The target was a nuclear transport factor 2 family protein.

Target sequence: MAIMKTRDFFEQVNQAFLDNDTSFIKENVTEDVVWTMAGEGVIRGKTAFVEFMEKMGMGDDRDGTLTIDNIITEGPQTAVIGKMTGTMEGTMKTYLYCDIYLLDEQQNGKIKELTSFVTEMKE

Starting nanobody sequence: QVQLVESGGGVVQTGDSLMLSCTVSGHISSKSVMGWFRQTPRKQREFVAAISPDGSLAIYGNSVKGRFTVSRDNAKNMVYLRMNSLKPEDTAVYFCAVNQGLNPFLMSSVAYGYWGQGTQVTVSS

Predicted structure:
Amino acid sequence: MAIMKTRDFFEQVNQAFLDNDTSFIKENVTEDVVWTMAGEGVIRGKTAFVEFMEKMGMGDDRDGTLTIDNIITEGPQTAVIGKMTGTMEGTMKTYLYCDIYLLDEQQNGKIKELTSFVTEMKE
Amino acid sequence: QVQLVESGGGVVQTGDSLMLSCTVSGHISSKSVMGWFRQTPRKQREFVAAISPDGSLAIYGNSVKGRFTVSRDNAKNMVYLRMNSLKPEDTAVYFCAVNQGLNPFLMSSVAYGYWGQGTQVTVSS
């Protein structure tokens, strides 16, 4: 049975991060999910992932965006490339991001791995 | 205007413990995450630890997990880093930093808008 994940799914994941929607995350990640922040560190397991969202996720006073510019799929992996904006010290800042998803076909395409890359756009 | 001042650095021996403090002055959001980073000459800043706004969740870089503990006291506007089982590889300037809502990149220095001047930790063999 083929598992189809489209741009709409990744838009929903991004919206869940913006809204701190832990219910969506609970439904769409595996129990053993691994979230790697490339070059920095790692969050292991659904419990830790959800707790991170609850306690360190984007708050309700955040005015930023998280948009998708491109999606590239190679086999079981999908790279979602886009921009994040946010305000620091009254200044809007923009970051380029790449989130690489590995989906678990055995669990209806739940996210098994997420690797995040980020860099600041200087302007 | 936010100012961060680190203290507690020094020269210690391999295996020792040390506690760093960070005093935060000025107004920061109640949703602010506090982070610790470290830097050696000619290297980019390395993520060490971050602590949630209410102090209930901490995350750690792979090289320090299990040895370092971050905590915060919001009544005193203080953030702490307890460093146990220190190794020569922990020698660095340690920086305290504030993130005011740029998640999910909290392990990256780009997510932090305010930085302290740093405090030197030197671990002798």

Every structure and binding outcome described here was computed, and none was measured in an experiment.

## Step 1: L102I/P104R

In the binder's CDR3, Leu102 lay against the target's Met84, Gly86, Met88 and Tyr95, and Pro104 against its Trp35 and Met84. Predicted binding was stronger after both mutations, and this design became the baseline.

Ile102 kept only the Met84 contact, but Arg104 formed a salt bridge with the target's Asp99, hydrogen-bonded to its Asn14 and rested on its Phe17. The long, charged side chain probably helped by reaching partners that proline could not.

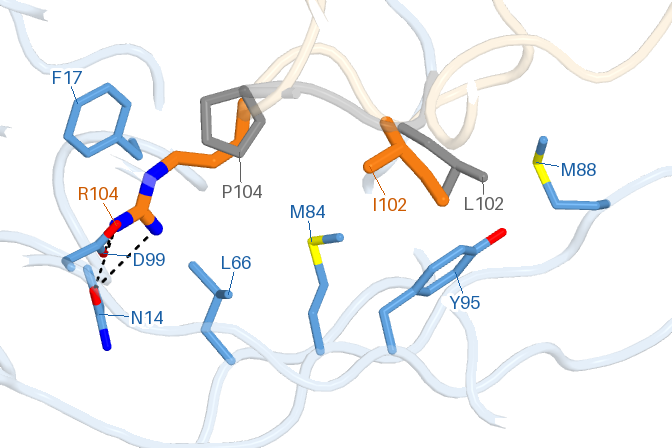
P104R/L102I near target Asn14, Phe17, Met84 and Asp99, with old side chains gray, new ones orange and target residues blue. Dashes in these pictures mark polar contacts in a single prediction; the description keeps to bonds found in a majority of the models.

## Step 2: I102R/F105T

The binder's Ile102 touched target Met84, while its Phe105 covered target strand residues Met84, Tyr97, Ser116 and Val118. The mutations were predicted to weaken binding and were dropped.

The pose shifted, Arg102 hydrogen-bonded to the backbone of target Leu18, and Thr105 retained only Val118. Threonine was probably too small to replace the ring.

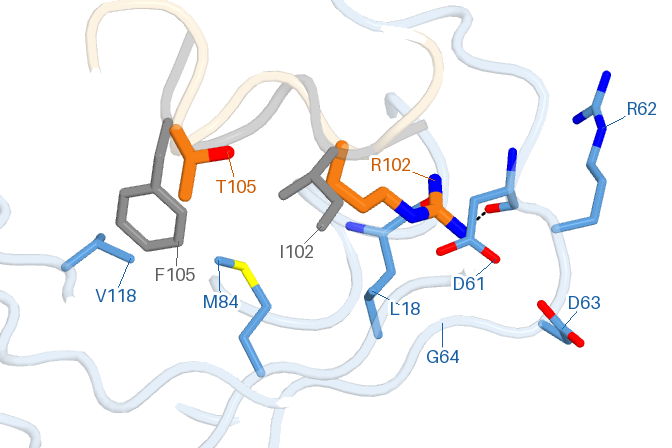
I102R/F105T with target Leu18, Met84 and Val118.

## Step 3: L57I/Y112F

Leu57 in CDR2 sat on the target helix at Glu51, Lys55 and Met56, and Tyr112 in CDR3 grazed target Met88. This variant was a poorer predicted binder, so the baseline stayed.

Ile57 lost Met56, and Phe112 remained peripheral. A new salt bridge joined binder Asp54 to target Lys55, but binder Lys65 approached the like-charged target Arg44. Lost packing, repulsion or the missing tyrosine hydroxyl could each have contributed.

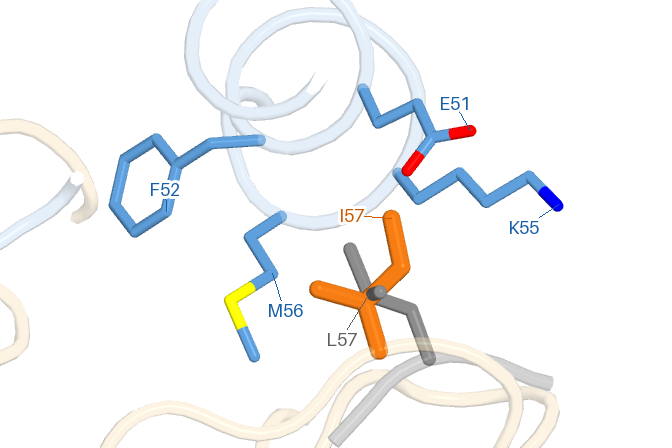
L57I beside target Glu51, Lys55 and Met56.

## Step 4: P53R/Y114A

Pro53 in CDR2 only brushed target Lys55, whereas Tyr114 in CDR3 leaned on target Glu89. The predicted effect was negative, and neither mutation was kept.

Arg53 hydrogen-bonded to the backbone of target Gly57, while Ala114 had no stable contact. The new bond may not have repaid the loss of tyrosine's packing or proline's rigidity.

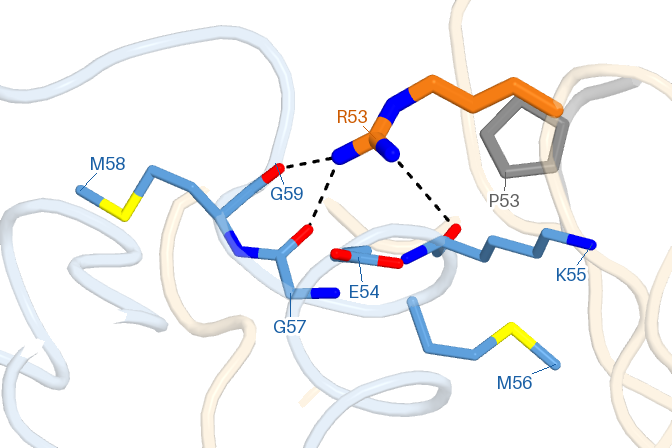
P53R alongside target Lys55, Met56 and Gly57.

## Step 5: L57P/I102N

Binder Leu57 contacted the target's Glu51, Lys55 and Met56, and binder Ile102 contacted target Met84. Predicted binding was weaker with this pair, which was discarded.

Pro57 lost Met56, and target Lys55 traded its hydrogen bond with binder Ser56 for a salt bridge with binder Asp54. Asn102 still met Met84, though a polar amide is probably a less suitable neighbor for methionine.

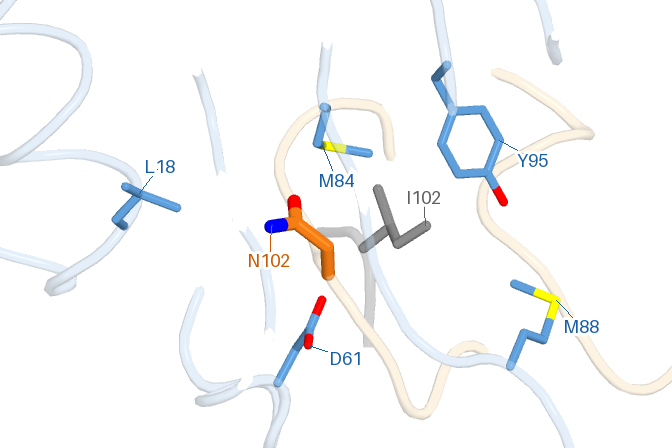
I102N near target Met84, Met88 and Tyr95.

## Step 6: K31S/M34L

In CDR1, Lys31 skimmed the target loop at Met58 and Gly59, and Met34 had no consistent target contact. The pair was predicted to be beneficial and joined the baseline.

Ser31 lightly touched target Gly59 and Asp60, Leu34 stayed off the interface, and binder Ser56 gained packing against target Lys55. These small contact changes do not clearly explain the gain.

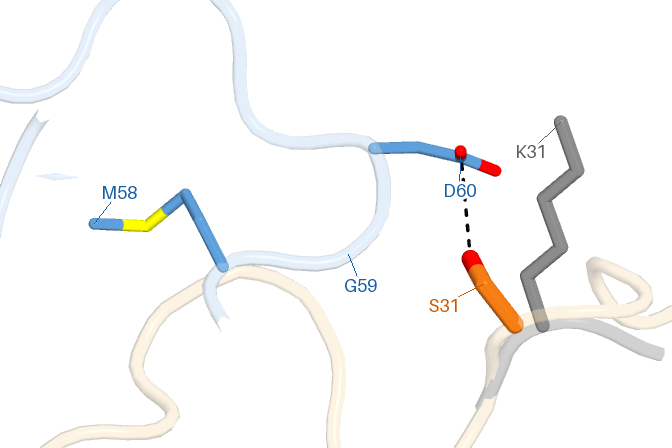
K31S beside target Met58, Gly59 and Asp60.

## Step 7: A50H/Q100F

Ala50 in CDR2 scarcely reached target Met56, and Gln100 in CDR3 made glancing contact with target Thr87, Met88 and Glu89. Predicted binding was much weaker, and the baseline was retained.

His50 packed against target Phe52 and Met56, and Phe100 against Met88 and Glu89, while binder Ser56 lost its packing on target Lys55. Despite the added contacts, the larger side chains may have crowded the interface.

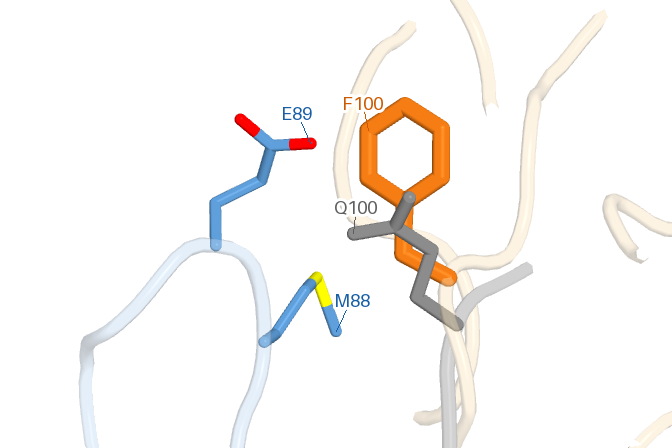
Q100F with target Met88 and Glu89.

## Step 8: L57M/Y112T

This step again replaced binder Leu57, on the target's Glu51, Lys55 and Met56, and binder Tyr112, at the edge of target Met88. The combination was predicted to be deleterious and was set aside.

Met57 kept all three contacts and added target Phe52. Thr112 had no stable contact, and binder Met107 came away from target Glu40. Removing the tyrosine may have disturbed CDR3 enough to outweigh the extra helix packing.

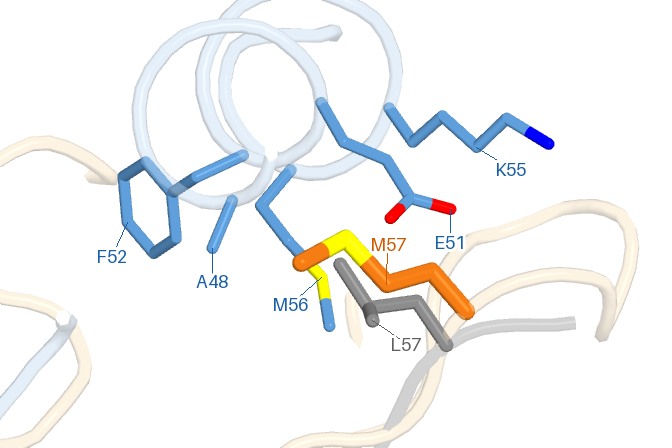
L57M against target Glu51, Phe52, Lys55 and Met56.

## Step 9: R104Y/F105V

Binder Arg104 paired with target Asp99 and touched Phe17, while binder Phe105 covered target Met84, Ser116 and Val118. Replacing both gave a poorer predicted binder, which was not carried forward.

Tyr104 hydrogen-bonded to Asp99 and spread over target Phe17, Met58, Met84 and Val118, but Val105 reached only Val118. Framework residue Phe47 also lost its contacts with target Glu40. The tyrosine apparently could not make up for losing both the salt bridge and the neighboring ring.

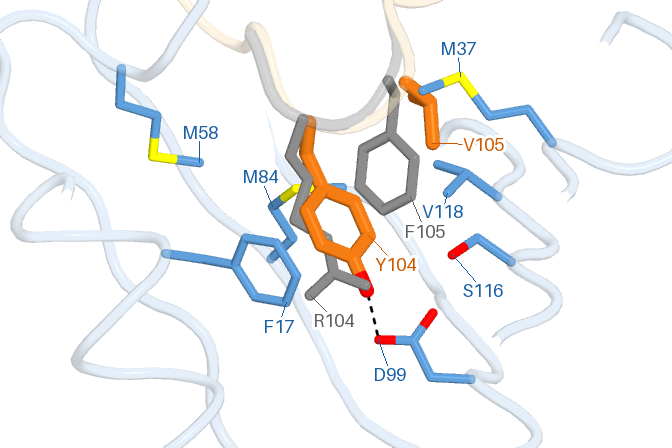
R104Y/F105V among target Phe17, Met84, Asp99 and Val118.

## Step 10: A50V/F105M

Binder Ala50 was just within reach of target Met56, and binder Phe105 lay across target Met84, Ser116 and Val118. The predicted effect was strongly negative, leaving the baseline unchanged.

Val50 packed on Met56, and Met105 on target Met84, Tyr95 and Val118. Two hydrogen bonds involving backbone disappeared, from binder Phe47 to target Glu40 and from binder Asn103 to target Met56. As in step 7, extra bulk at position 50 may have unseated the binder, although neither step tested it alone.

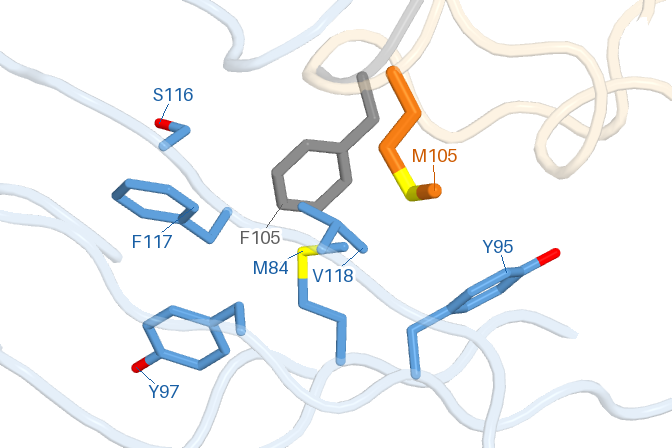
F105M near target Met84, Tyr95, Ser116 and Val118.

## Step 11: I59G/Y112L

Ile59 in CDR2 rested on target Phe52 and Met56, while binder Tyr112 grazed target Met88. These mutations were predicted to weaken binding greatly and were rejected.

Gly59 hardly reached Met56, and Leu112 only skimmed target Thr87, Met88 and Tyr95. Binder Ile102 exchanged target Tyr95 for Leu18 and Leu66. Glycine probably left the helix's hydrophobic face uncovered and loosened CDR2.

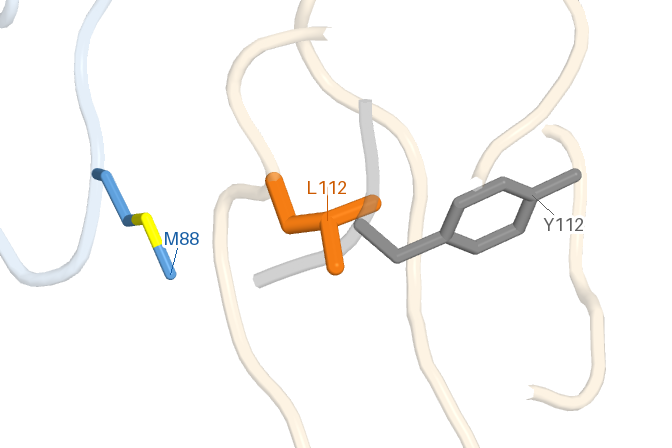
Y112L beside target Met88.

## Step 12: I51F/Y112I

Both binder residues were marginal to the interface, with Ile51 in CDR2 near target Met56 and Tyr112 near target Met88. The variant was a much poorer predicted binder and was dropped.

The replacements remained marginal, but binder Phe47 lost its contacts with target Glu40, and binder Asn103 lost its hydrogen bond to target Met56. This suggests an indirect effect on the nanobody's shape.

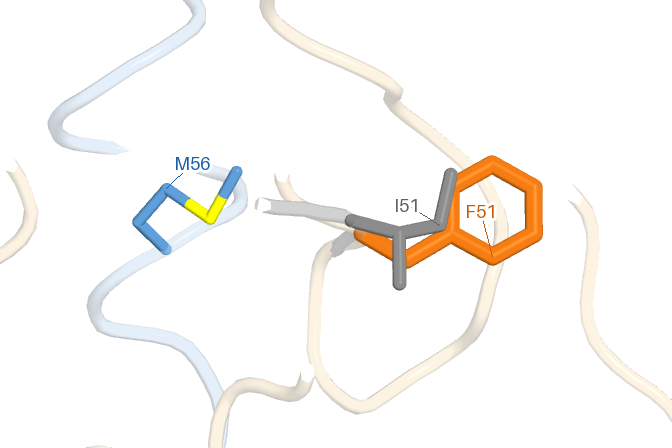
I51F near target Met56.

## Step 13: R104M/L106D

In CDR3, Arg104 engaged target Phe17 and Asp99, and Leu106 lay against target Phe52 and Met56. The pair was predicted to be highly deleterious and was not kept.

No reliable binding geometry emerged, so new contacts could not be assigned. Removing a salt bridge while placing a negative charge at a hydrophobic patch was a plausible cause.

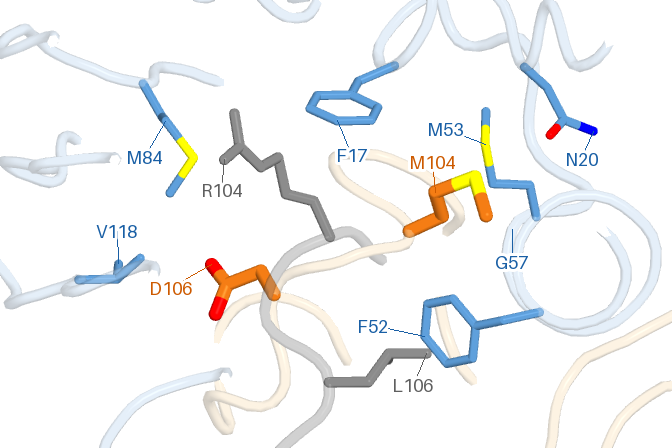
R104M/L106D with target Phe17, Phe52 and Met84.

## Step 14: S56R/Y112K

Ser56 in CDR2 hydrogen-bonded to and packed against target Lys55, and binder Tyr112 brushed target Met88. Predicted binding was far weaker, so the baseline stood.

The variant could not be placed on the target with confidence. Arg56 may have repelled Lys55, and Lys112 may have failed to support CDR3 as tyrosine did.

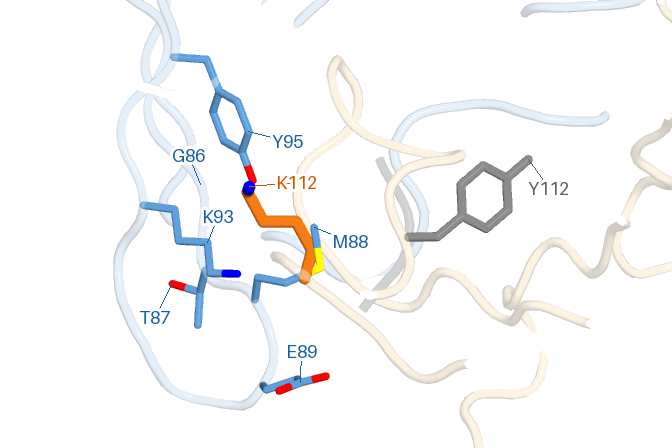
Y112K laid onto the earlier design's pose, near target Met88, Glu89, Lys93 and Tyr95.

## Step 15: L57M/I102L

Binder Leu57 touched the target's Glu51, Lys55 and Met56, and binder Ile102 by then touched target Met84 and Tyr95. The mutations were predicted to strengthen binding, and both entered the baseline.

Met57 again added target Phe52, while Leu102, the original residue, kept the same partners as isoleucine. Methionine's reach may have helped, as may leucine's shape. The contrast with step 8 points to Y112T as the liability there, though L57M was never tested alone.

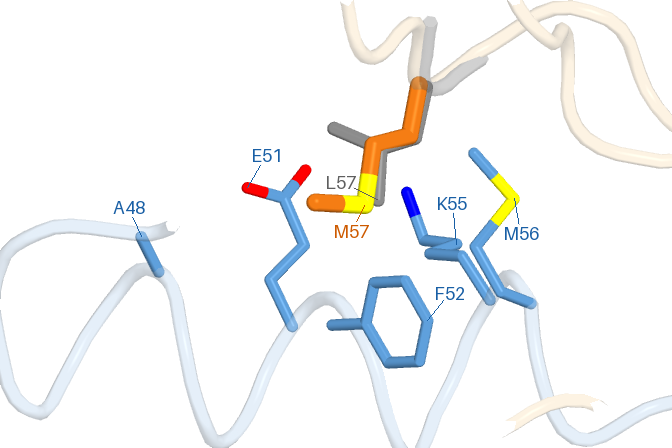
L57M with target Ala48, Glu51, Phe52, Lys55 and Met56.

## What the predictions favor

The best design came from step 15. It carried K31S/M34L/L57M/P104R, and its predicted binding was much stronger than that of the start, with a confidently modelled interface.

Final sequence: QVQLVESGGGVVQTGDSLMLSCTVSGHISSSSVLGWFRQTPRKQREFVAAISPDGSMAIYGNSVKGRFTVSRDNAKNMVYLRMNSLKPEDTAVYFCAVNQGLNRFLMSSVAYGYWGQGTQVTVSS

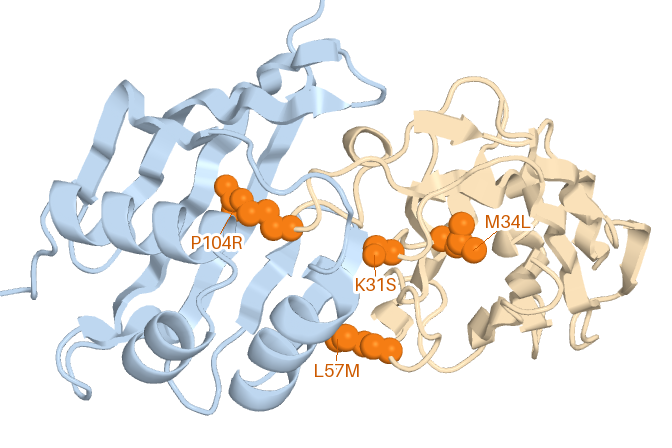
The whole final complex, with the target pale blue, the binder pale orange and side chains that differ from the start as orange spheres.

The predictions favor a largely hydrophobic interface with a few well-placed polar links. In CDR3, that means arginine at 104 to reach target Asp99, phenylalanine at 105 over target Met84, Ser116 and Val118, and an aliphatic residue at 102 beside target Met84 and Tyr95. The target helix around Phe52 and Met56 suits nonpolar binder side chains such as Met57, Ile59 and Leu106. The best model also has hydrogen bonds from binder Ser56 to target Lys55, and from framework Phe47 and Asn62 to target Glu40.

The predictions argue against extra bulk at binder positions 50 and 51, charge at 56, 102 or 106, and stripping the side chains at 59 or 114. They also favor keeping binder Tyr112, since every variant that replaced it fared worse despite its minimal target contact. All mutations came in pairs, so each of these single-position preferences is an inference.